The target is a carboxypeptidase-like regulatory domain-containing protein from an unclassified Dyella, and the sequence shown may be one domain of it.

Target sequence: MKSLLLIAAAVLLTTPAMAGESTGYIYGYADPSAQIVVVNEDTSAVIGVVAKPDGTYRADDLAPGHYAITEAGEHHAQRHLSVNAGKGSNVDLAGHKG

Starting minibinder sequence: DLPYWRFNLEVKEGELVLTVEESNLDMYAILAAKYVNGKPKVLDVDATRDKEEAKRIVKRFRRKYGKDARIWVADLIEGFSVYEVKQ

Predicted structure:
């Protein structure tokens, strides 16, 4: 019986690419230059980012977990999703491009 | 190119503590949270650059989430401070 997965994990501590797999990200389109709020519902971490003038946005370096994301302001519904290590999640908050 | 703002909400000795780690945005951020089994649970977050809108958001959160919710405002425009809104 071999715990090869444990050995591989120990080796992975020396590679920069594997260090990046501890987080995920959210991306998509929002209203141009919108303020976007991202909340980790497991840890209560709150992160804010700003969409570009063309409406694209990206929230990087998110610990794996369950998240809520919304545009700041009135009449915006929250979206909920899971973020997984090493993966991106596409969420379109408004569907507009500037 | 850097993150524009980050908050941490932590339970310290049975109290919710909100801290602002970094900001380069001019905004009021409003957060509602409550305890669930001794852990903080974020109920809602919103943000605005307008002080009067921030007050309206606080009132909306108060009505929506009730007395069990505690509400904080992070003022990153005038006071550069985080305070809990009582009542």
């Amino acid at each position: 019986m071999k715990s090869l997965l444990l050995i591989a994990a120990a080796v992975l501590l020396t590679t920069p690419a594997m260090a990046g797999e501890s987080t995920g990200y959210i991306y998509g389109y929002a209203d141009p230059s919108a303020q976007i709020v991202v909340v980790n519902e497991d840890t209560s971490a709150v992160i804010g980012v700003v969409a570009k003038p063309d409406g694209t946005y990206r929230a990087d370096d998110l610990a794996p977990g369950h998240y809520a994301i919304t545009e700041a302001g009135e009449h915006h519904a929250q979206r909920h999703l899971s973020v997984n290590a090493g993966k991106g999640s596409n969420v379109d908050l408004a569907g507009h491009k500037g | 190119d850097l993150p524009y703002w980050r908050f941490n909400l932590e339970v310290k000795e049975g109290e919710l503590v909100l801290t602002v780690e970094e900001s380069n945005l001019d905004m009021y951020a409003i957060l509602a949270a409550k305890y669930v089994n001794g852990k903080p649970k974020v109920l809602d977050v919103d943000a605005t650059r307008d002080k009067e809108e921030a007050k309206r958001i606080v009132k909306r959160f108060r009505r929506k989430y009730g007395k069990d919710a505690r509400i904080w405002v992070a003022d990153l425009i005038e006071g550069f401070s985080v305070y809990e809104v009582k009542q």

Every structure and binding effect described here is a computational prediction, not a measurement.

The predicted consequence of L9E with K39E is weakened binding. In the starting design, which remains the running best, binder Leu9 on the first strand grazes target Thr43 and Ser44, and binder Lys39 on the fourth strand grazes target Asp42. The mutant cannot be placed reliably. Added negative charge near an aspartate may be unfavorable, but the two mutations cannot be separated.

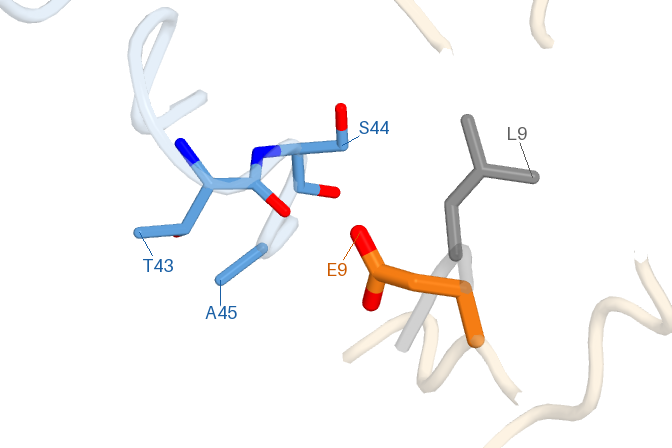
L9E is laid onto the earlier pose beside target Thr43, Ser44 and Ala45, with the old side chain gray, the new one orange and target residues blue. The close-ups each come from a single predicted structure, whose polar contacts are dashed; only those that persist from model to model count as bonds in the text.

The binder is changed by R6E and V45Q, and what follows for predicted binding is severe impairment. Binder Arg6, on the first strand, lies against target Ile47, and binder Val45, on the fourth, against target Val37. No dependable complex emerges for the mutant. Both replacements plausibly bring polar groups too close to hydrophobic target side chains.

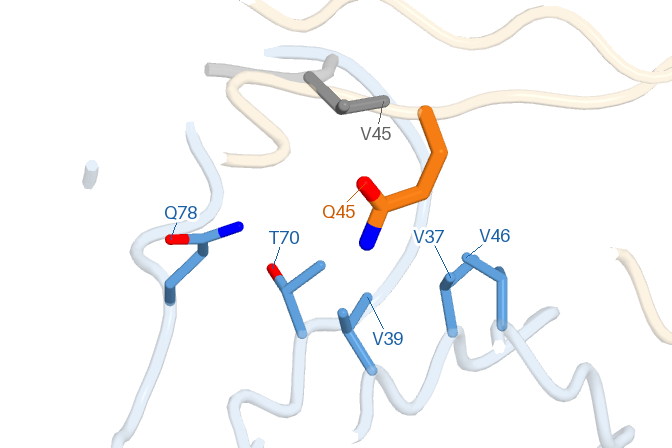
V45Q is shown with target Val37, Val39, Val46, Thr70 and Gln78.

Judged against the running best, the N8Y/D46E mutant's modelled hold on the target is looser. Binder Asn8 only brushes target Ala45, while binder Asp46 hydrogen-bonds to the backbone of target Gly73. The mutant's placement is uncertain. The longer glutamate might overshoot that bond, or the tyrosine might crowd the first strand.

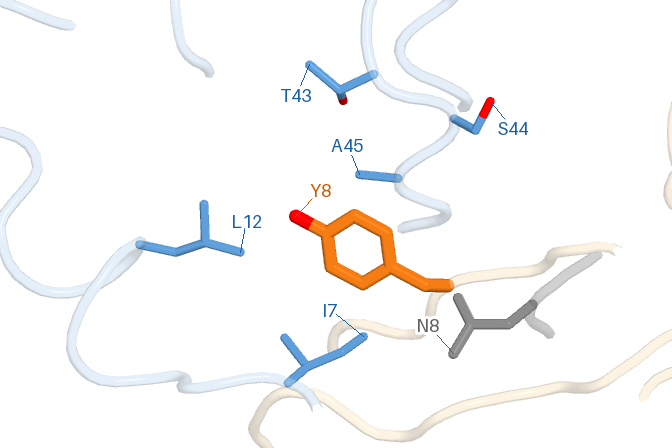
N8Y is shown with nearby target residues, including Thr43, Ser44 and Ala45.

The prediction flags F7D with K41L as probably far looser than the running best. Binder Phe7 pairs its backbone with target Val46 and rests against that residue, whereas binder Lys41 has no persistent contact. The mutant finds no convincing position. Aspartate is a poor strand former and costly to bury, making F7D the likelier cause, though it is not tested alone.

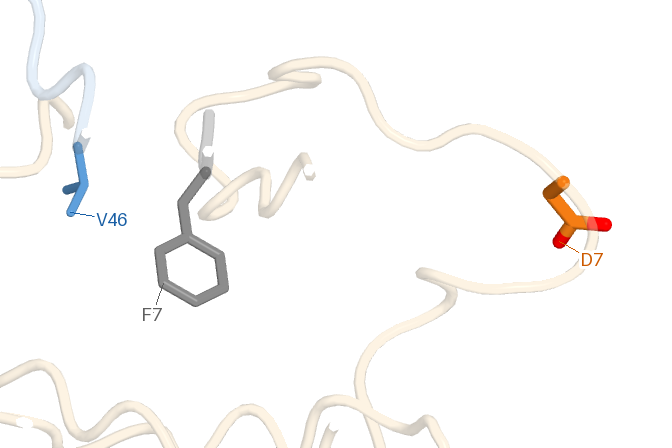
F7D is laid onto the earlier pose beside target Val46.

The expected consequence of P40Y with V42S is weakened binding. On the binder's fourth strand, the Pro40 backbone hydrogen-bonds to target Ser44, and Val42 sits against target Val39. The mutant's docking is unresolved. Losing proline may relax the local backbone, and serine offers little nonpolar surface to a valine.

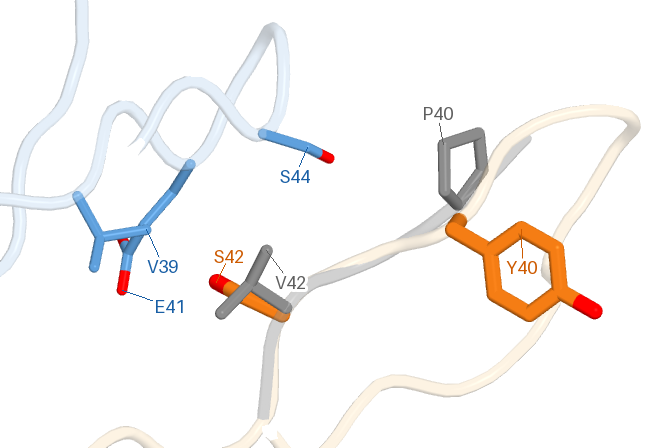
V42S and P40Y are laid onto the earlier pose beside target Val39, Glu41 and Ser44.

The binder is changed by Y4R alone, with no net effect on predicted binding. Binder Tyr4, early in the first strand, leans on target Val49, and arginine keeps that contact although the pose shifts. Its aliphatic stem can apparently stand in for the ring. The starting design stays the running best.

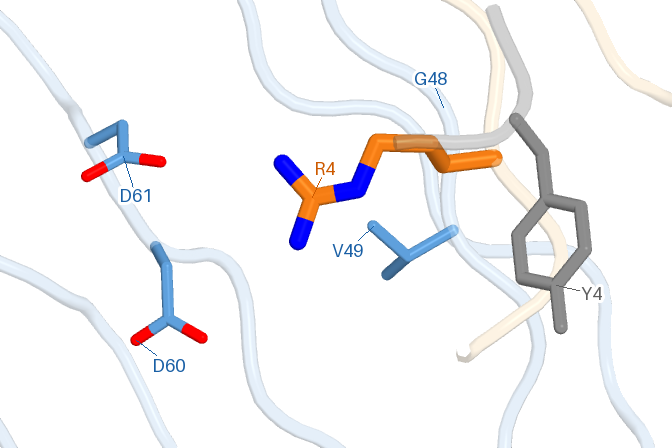
Y4R is shown with target Gly48, Val49, Asp60 and Asp61, with the old binder laid onto the new pose.

Against the running best, the Y4I/R60S mutant's computed hold is looser. The mutations replace binder Tyr4, beside target Val49, and binder Arg60, which reaches from the helix to skim target Glu74. No trustworthy arrangement is found. Short, branched isoleucine may lack the reach of tyrosine or arginine, or losing a positive charge near the glutamate may matter.

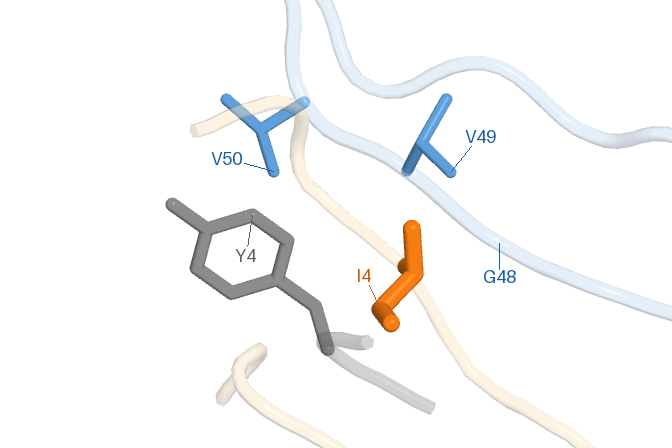
Y4I is laid onto the earlier pose beside target Gly48, Val49 and Val50.

V45L is flagged in the prediction as probably looser than the running best. Binder Val45 nestles against target Val37, and with leucine the complex is no longer well defined. Since leucine is also hydrophobic, this single mutation suggests that size or branching matters here.

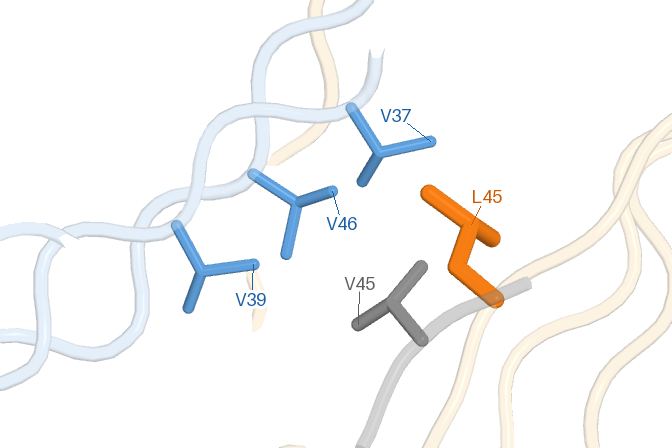
V45L is shown with target Val37, Val39 and Val46.

The predicted consequence of V45N is weakened binding. Asparagine is close to valine in size but would present an amide to target Val37, and this mutant also lacks a reliable placement. Together with the leucine and glutamine mutants, it suggests that binder position 45 needs a compact, nonpolar, β-branched side chain.

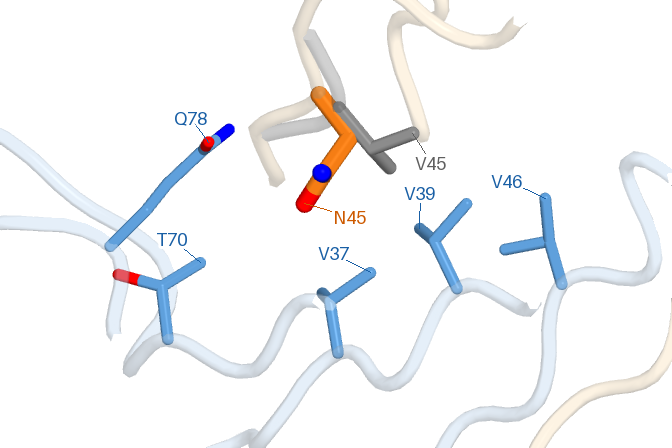
V45N is laid onto the earlier pose beside target Val37, Val39, Val46, Thr70 and Gln78.

The binder is changed by Y4R and R49Y, and what follows for predicted binding is enhancement. Binder Arg4 keeps the contact with target Val49 and now forms a salt bridge with target Asp61. In a binder loop, Arg49 has no lasting contact, but Tyr49 settles against target Gln35, while binder Met27 loses its contact there. An aromatic ring can offer a broad face to a glutamine side chain. Because Y4R alone makes no difference, the gain probably comes from Tyr49 or from the combination. Both mutations enter the running best.

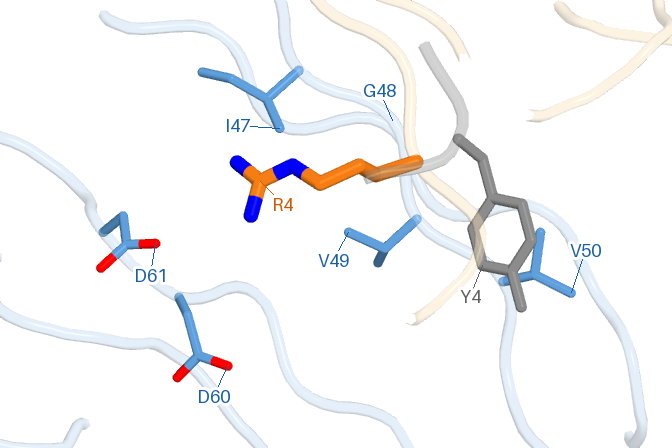
Y4R is shown with nearby target residues, including Val49, Asp60 and Asp61.

Judged against this new running best, the P3A/V42E mutant's modelled hold is far looser. Binder Pro3, just before the first strand, rests on target Val50, which alanine hardly reaches. Binder Val42 lies against target Val39 and Ser44, and glutamate engages neither. As the pose shifts, binder Trp5 loses its hydrogen bond to target Gln35, binder Pro40 its bond to target Ser44, and binder Val45 its contact with target Val46. New contacts, from binder Met27 to target Gln35 and binder Asp44 to target Gln78, do not compensate. Lost nonpolar packing at both mutated sites is a plausible cause.

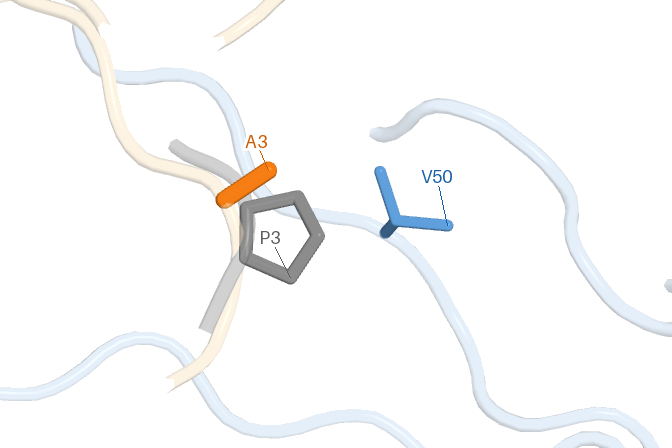
P3A is shown with target Val50, with the old binder laid onto the new pose.

The prediction flags W5S with F7I as probably looser than the running best. Binder Trp5 spreads across target Val37, Val46, Ile47 and Gly48 and hydrogen-bonds to target Gln35, whereas serine retains only the backbone pairing with Gly48. Binder Ile7 keeps phenylalanine's backbone bond to target Val46 and adds packing there. The pose shifts, bringing binder Leu25 against target Gln35 and Gly48 and the backbone of binder Asp26 into a hydrogen bond with Gln35. Binder Pro3, Arg6 and Val45 lose their contacts with target Val50, Ile47 and Val46, respectively. Removal of the large indole seems the main cost, though it is not isolated.

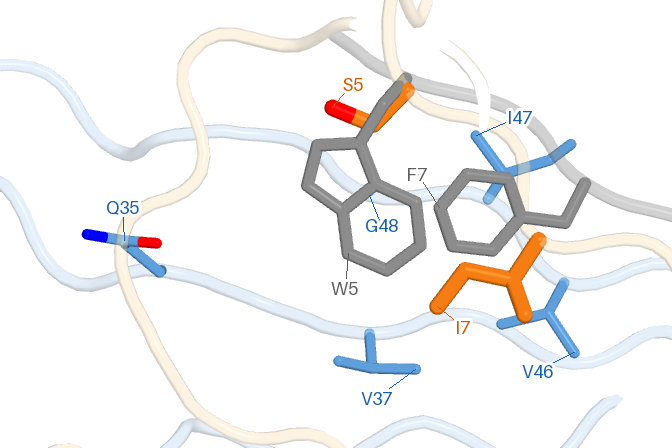
W5S and F7I are shown with target Gln35, Val37, Val46, Ile47 and Gly48.

The expected consequence of L25I is preserved binding. Binder Leu25, in a loop, lightly touches target Gln35 and Val50, and isoleucine brushes only Val50. So marginal a contact apparently tolerates either isomer. The mutation is not kept at this stage.

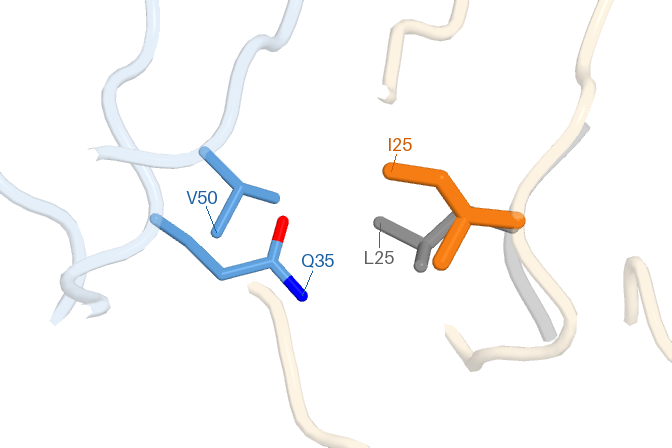
L25I is shown with target Gln35 and Val50.

The binder is changed by D26E, and predicted binding is enhanced. Neither aspartate nor glutamate at this binder loop position engages the target consistently, so contacts do not explain the gain. An effect on the loop's conformation is possible. D26E joins the running best.

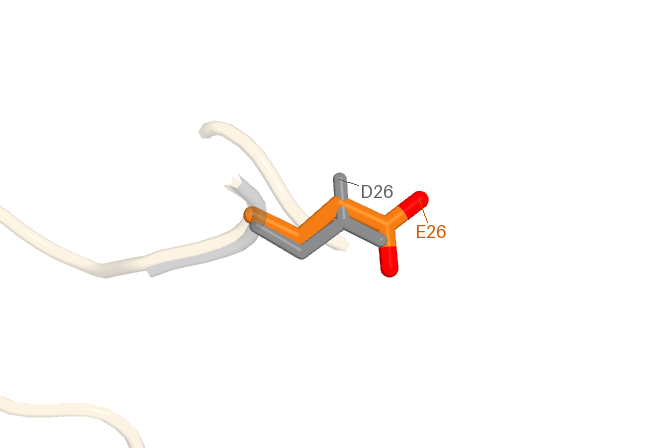
D26E is shown, with no target residue close enough to be drawn.

Against the running best, the D1S/L25I mutant's computed hold is firmer. The binder's first residue stays clear of the target as either aspartate or serine, and binder Ile25 grazes target Gln35 and Val50 much as leucine does. Elsewhere, binder Arg4 gains a hydrogen bond to the backbone of target Asp60. The earlier neutral result for L25I points toward D1S, perhaps through removal of a negative charge, but that comparison precedes D26E, so the credit is uncertain. Both mutations are carried forward.

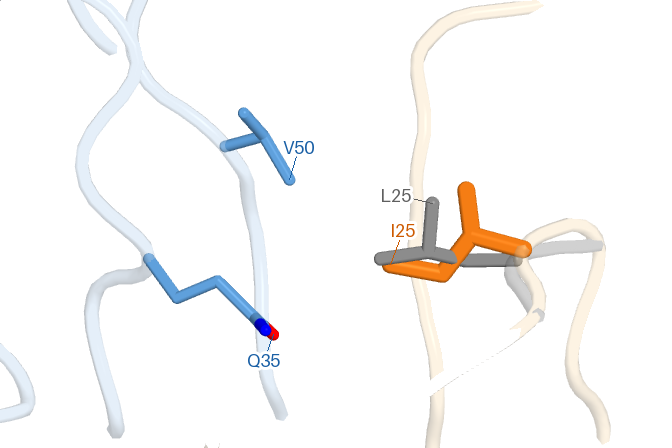
L25I, made here with D1S, is shown with target Gln35 and Val50.

F80N is flagged in the prediction as probably looser than the running best. Position 80, on the binder's sixth strand, makes no sustained target contact before or after. The loss may be indirect, since asparagine favors strands less than phenylalanine and offers less surface for packing within the binder.

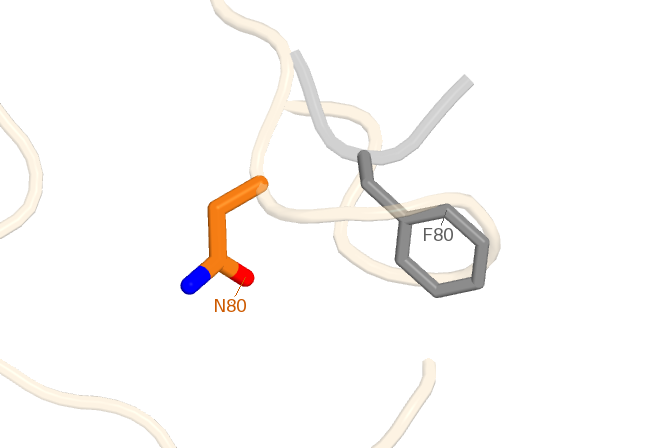
F80N is shown, with no target residue near enough to be drawn.

The predicted consequence of E21K with S23A is preserved binding. Both positions lie on the binder's second strand and stay out of the interface, which may explain why even a charge reversal is tolerated. Neither mutation is retained.

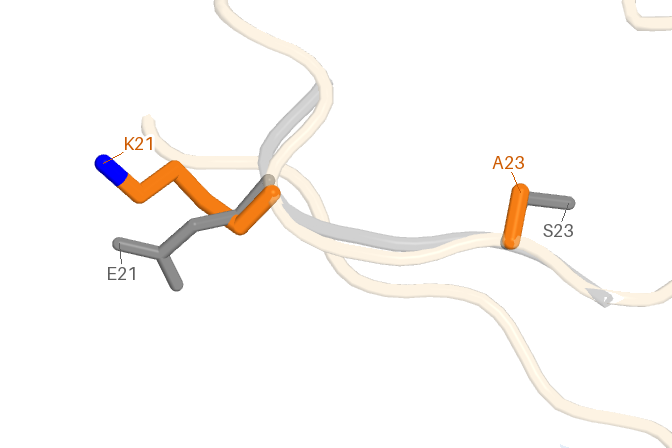
E21K and S23A are shown, with no target residue within drawing range.

The binder is changed by E10R, with no net effect on predicted binding. Although position 10 belongs to the binder strand that pairs with the target, neither side chain makes a lasting contact. Its charge appears unimportant, and the running best is unchanged.

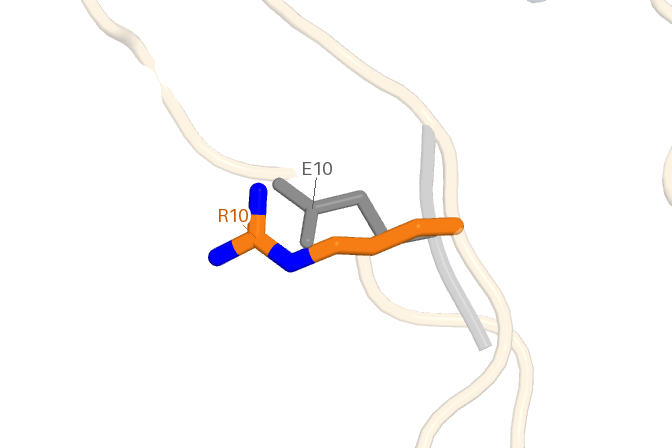
E10R is shown, with no target residue close enough to appear.

Judged against the running best, the A33G mutant's modelled hold is firmer. Position 33, on the binder's third strand, does not engage the target as either residue. Binder Arg4 loses its bond to the backbone of target Asp60, and binder Ala47 loses a contact with target Gln35, so contacts do not account for the improvement. Removing the methyl group might let the binder's sheet adjust. A33G is kept.

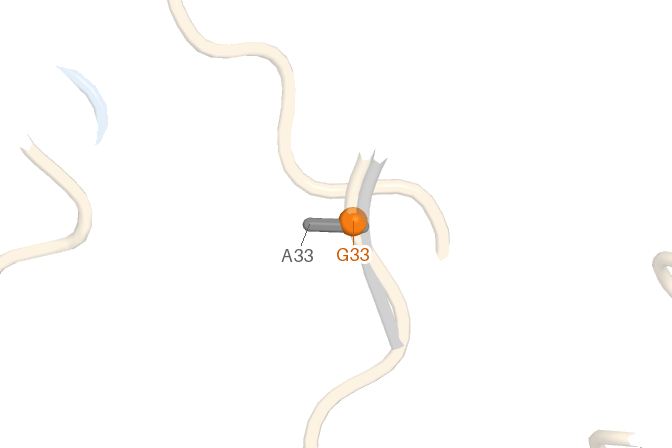
A33G is shown, with no target residue close enough to be drawn.

This last mutant is the best design overall. It carries D1S, Y4R, L25I, D26E, A33G and R49Y, has a confidently modelled interface, and is predicted to bind far better than the starting design.

Final minibinder sequence: SLPRWRFNLEVKEGELVLTVEESNIEMYAILAGKYVNGKPKVLDVDATYDKEEAKRIVKRFRRKYGKDARIWVADLIEGFSVYEVKQ

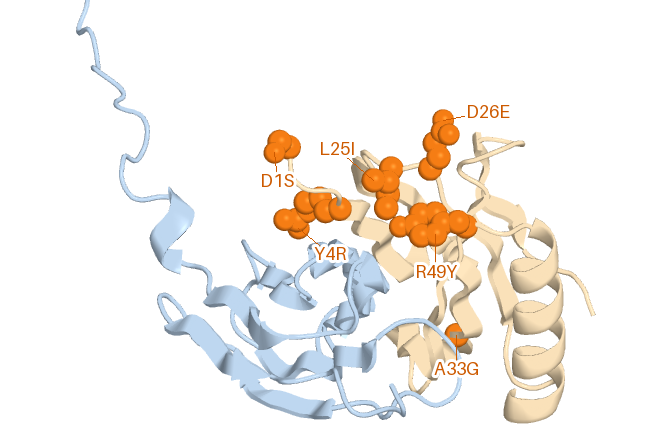
The whole final complex is shown with the target pale blue, the binder pale orange and the side chains that differ from the start as orange spheres.

For this target, the predictions favor a binder that pairs a strand with the target's strand edge and covers the neighboring nonpolar surface. The backbones of binder Trp5, Phe7 and Leu9 bond to target Gly48, Val46 and Ser44, respectively. Position 5 appears to need a large aromatic side chain, spanning target Val37 and Val46 to Gly48 and hydrogen-bonding to Gln35. Alongside it, binder Pro3 covers target Val50, and binder Arg6 lies against target Ile47.

On the binder's fourth strand, the predictions favor compact hydrophobic residues: Val42 against target Val39 and Ser44, and Val45 against target Val37 and Val46. Binder Pro40 and Asp46 flank these, with hydrogen bonds to target Ser44 and Gly73. At the margins, the favored design sets aromatic Tyr49 against target Gln35 and positively charged Arg60 in a salt bridge with target Glu74. Binder position 4 accepts tyrosine or arginine, although Arg4 is not among the final interface's main contacts.

The predictions most clearly disfavor larger or polar replacements for binder Val45, and asparagine in place of binder Phe80. Paired mutations also argue against shrinking Trp5, introducing acidic residues at binder positions 6, 7, 9 or 42, and placing serine at 42. Finally, the predicted gains from D26E and A33G show that binder residues away from the target can matter in ways the contacts do not reveal.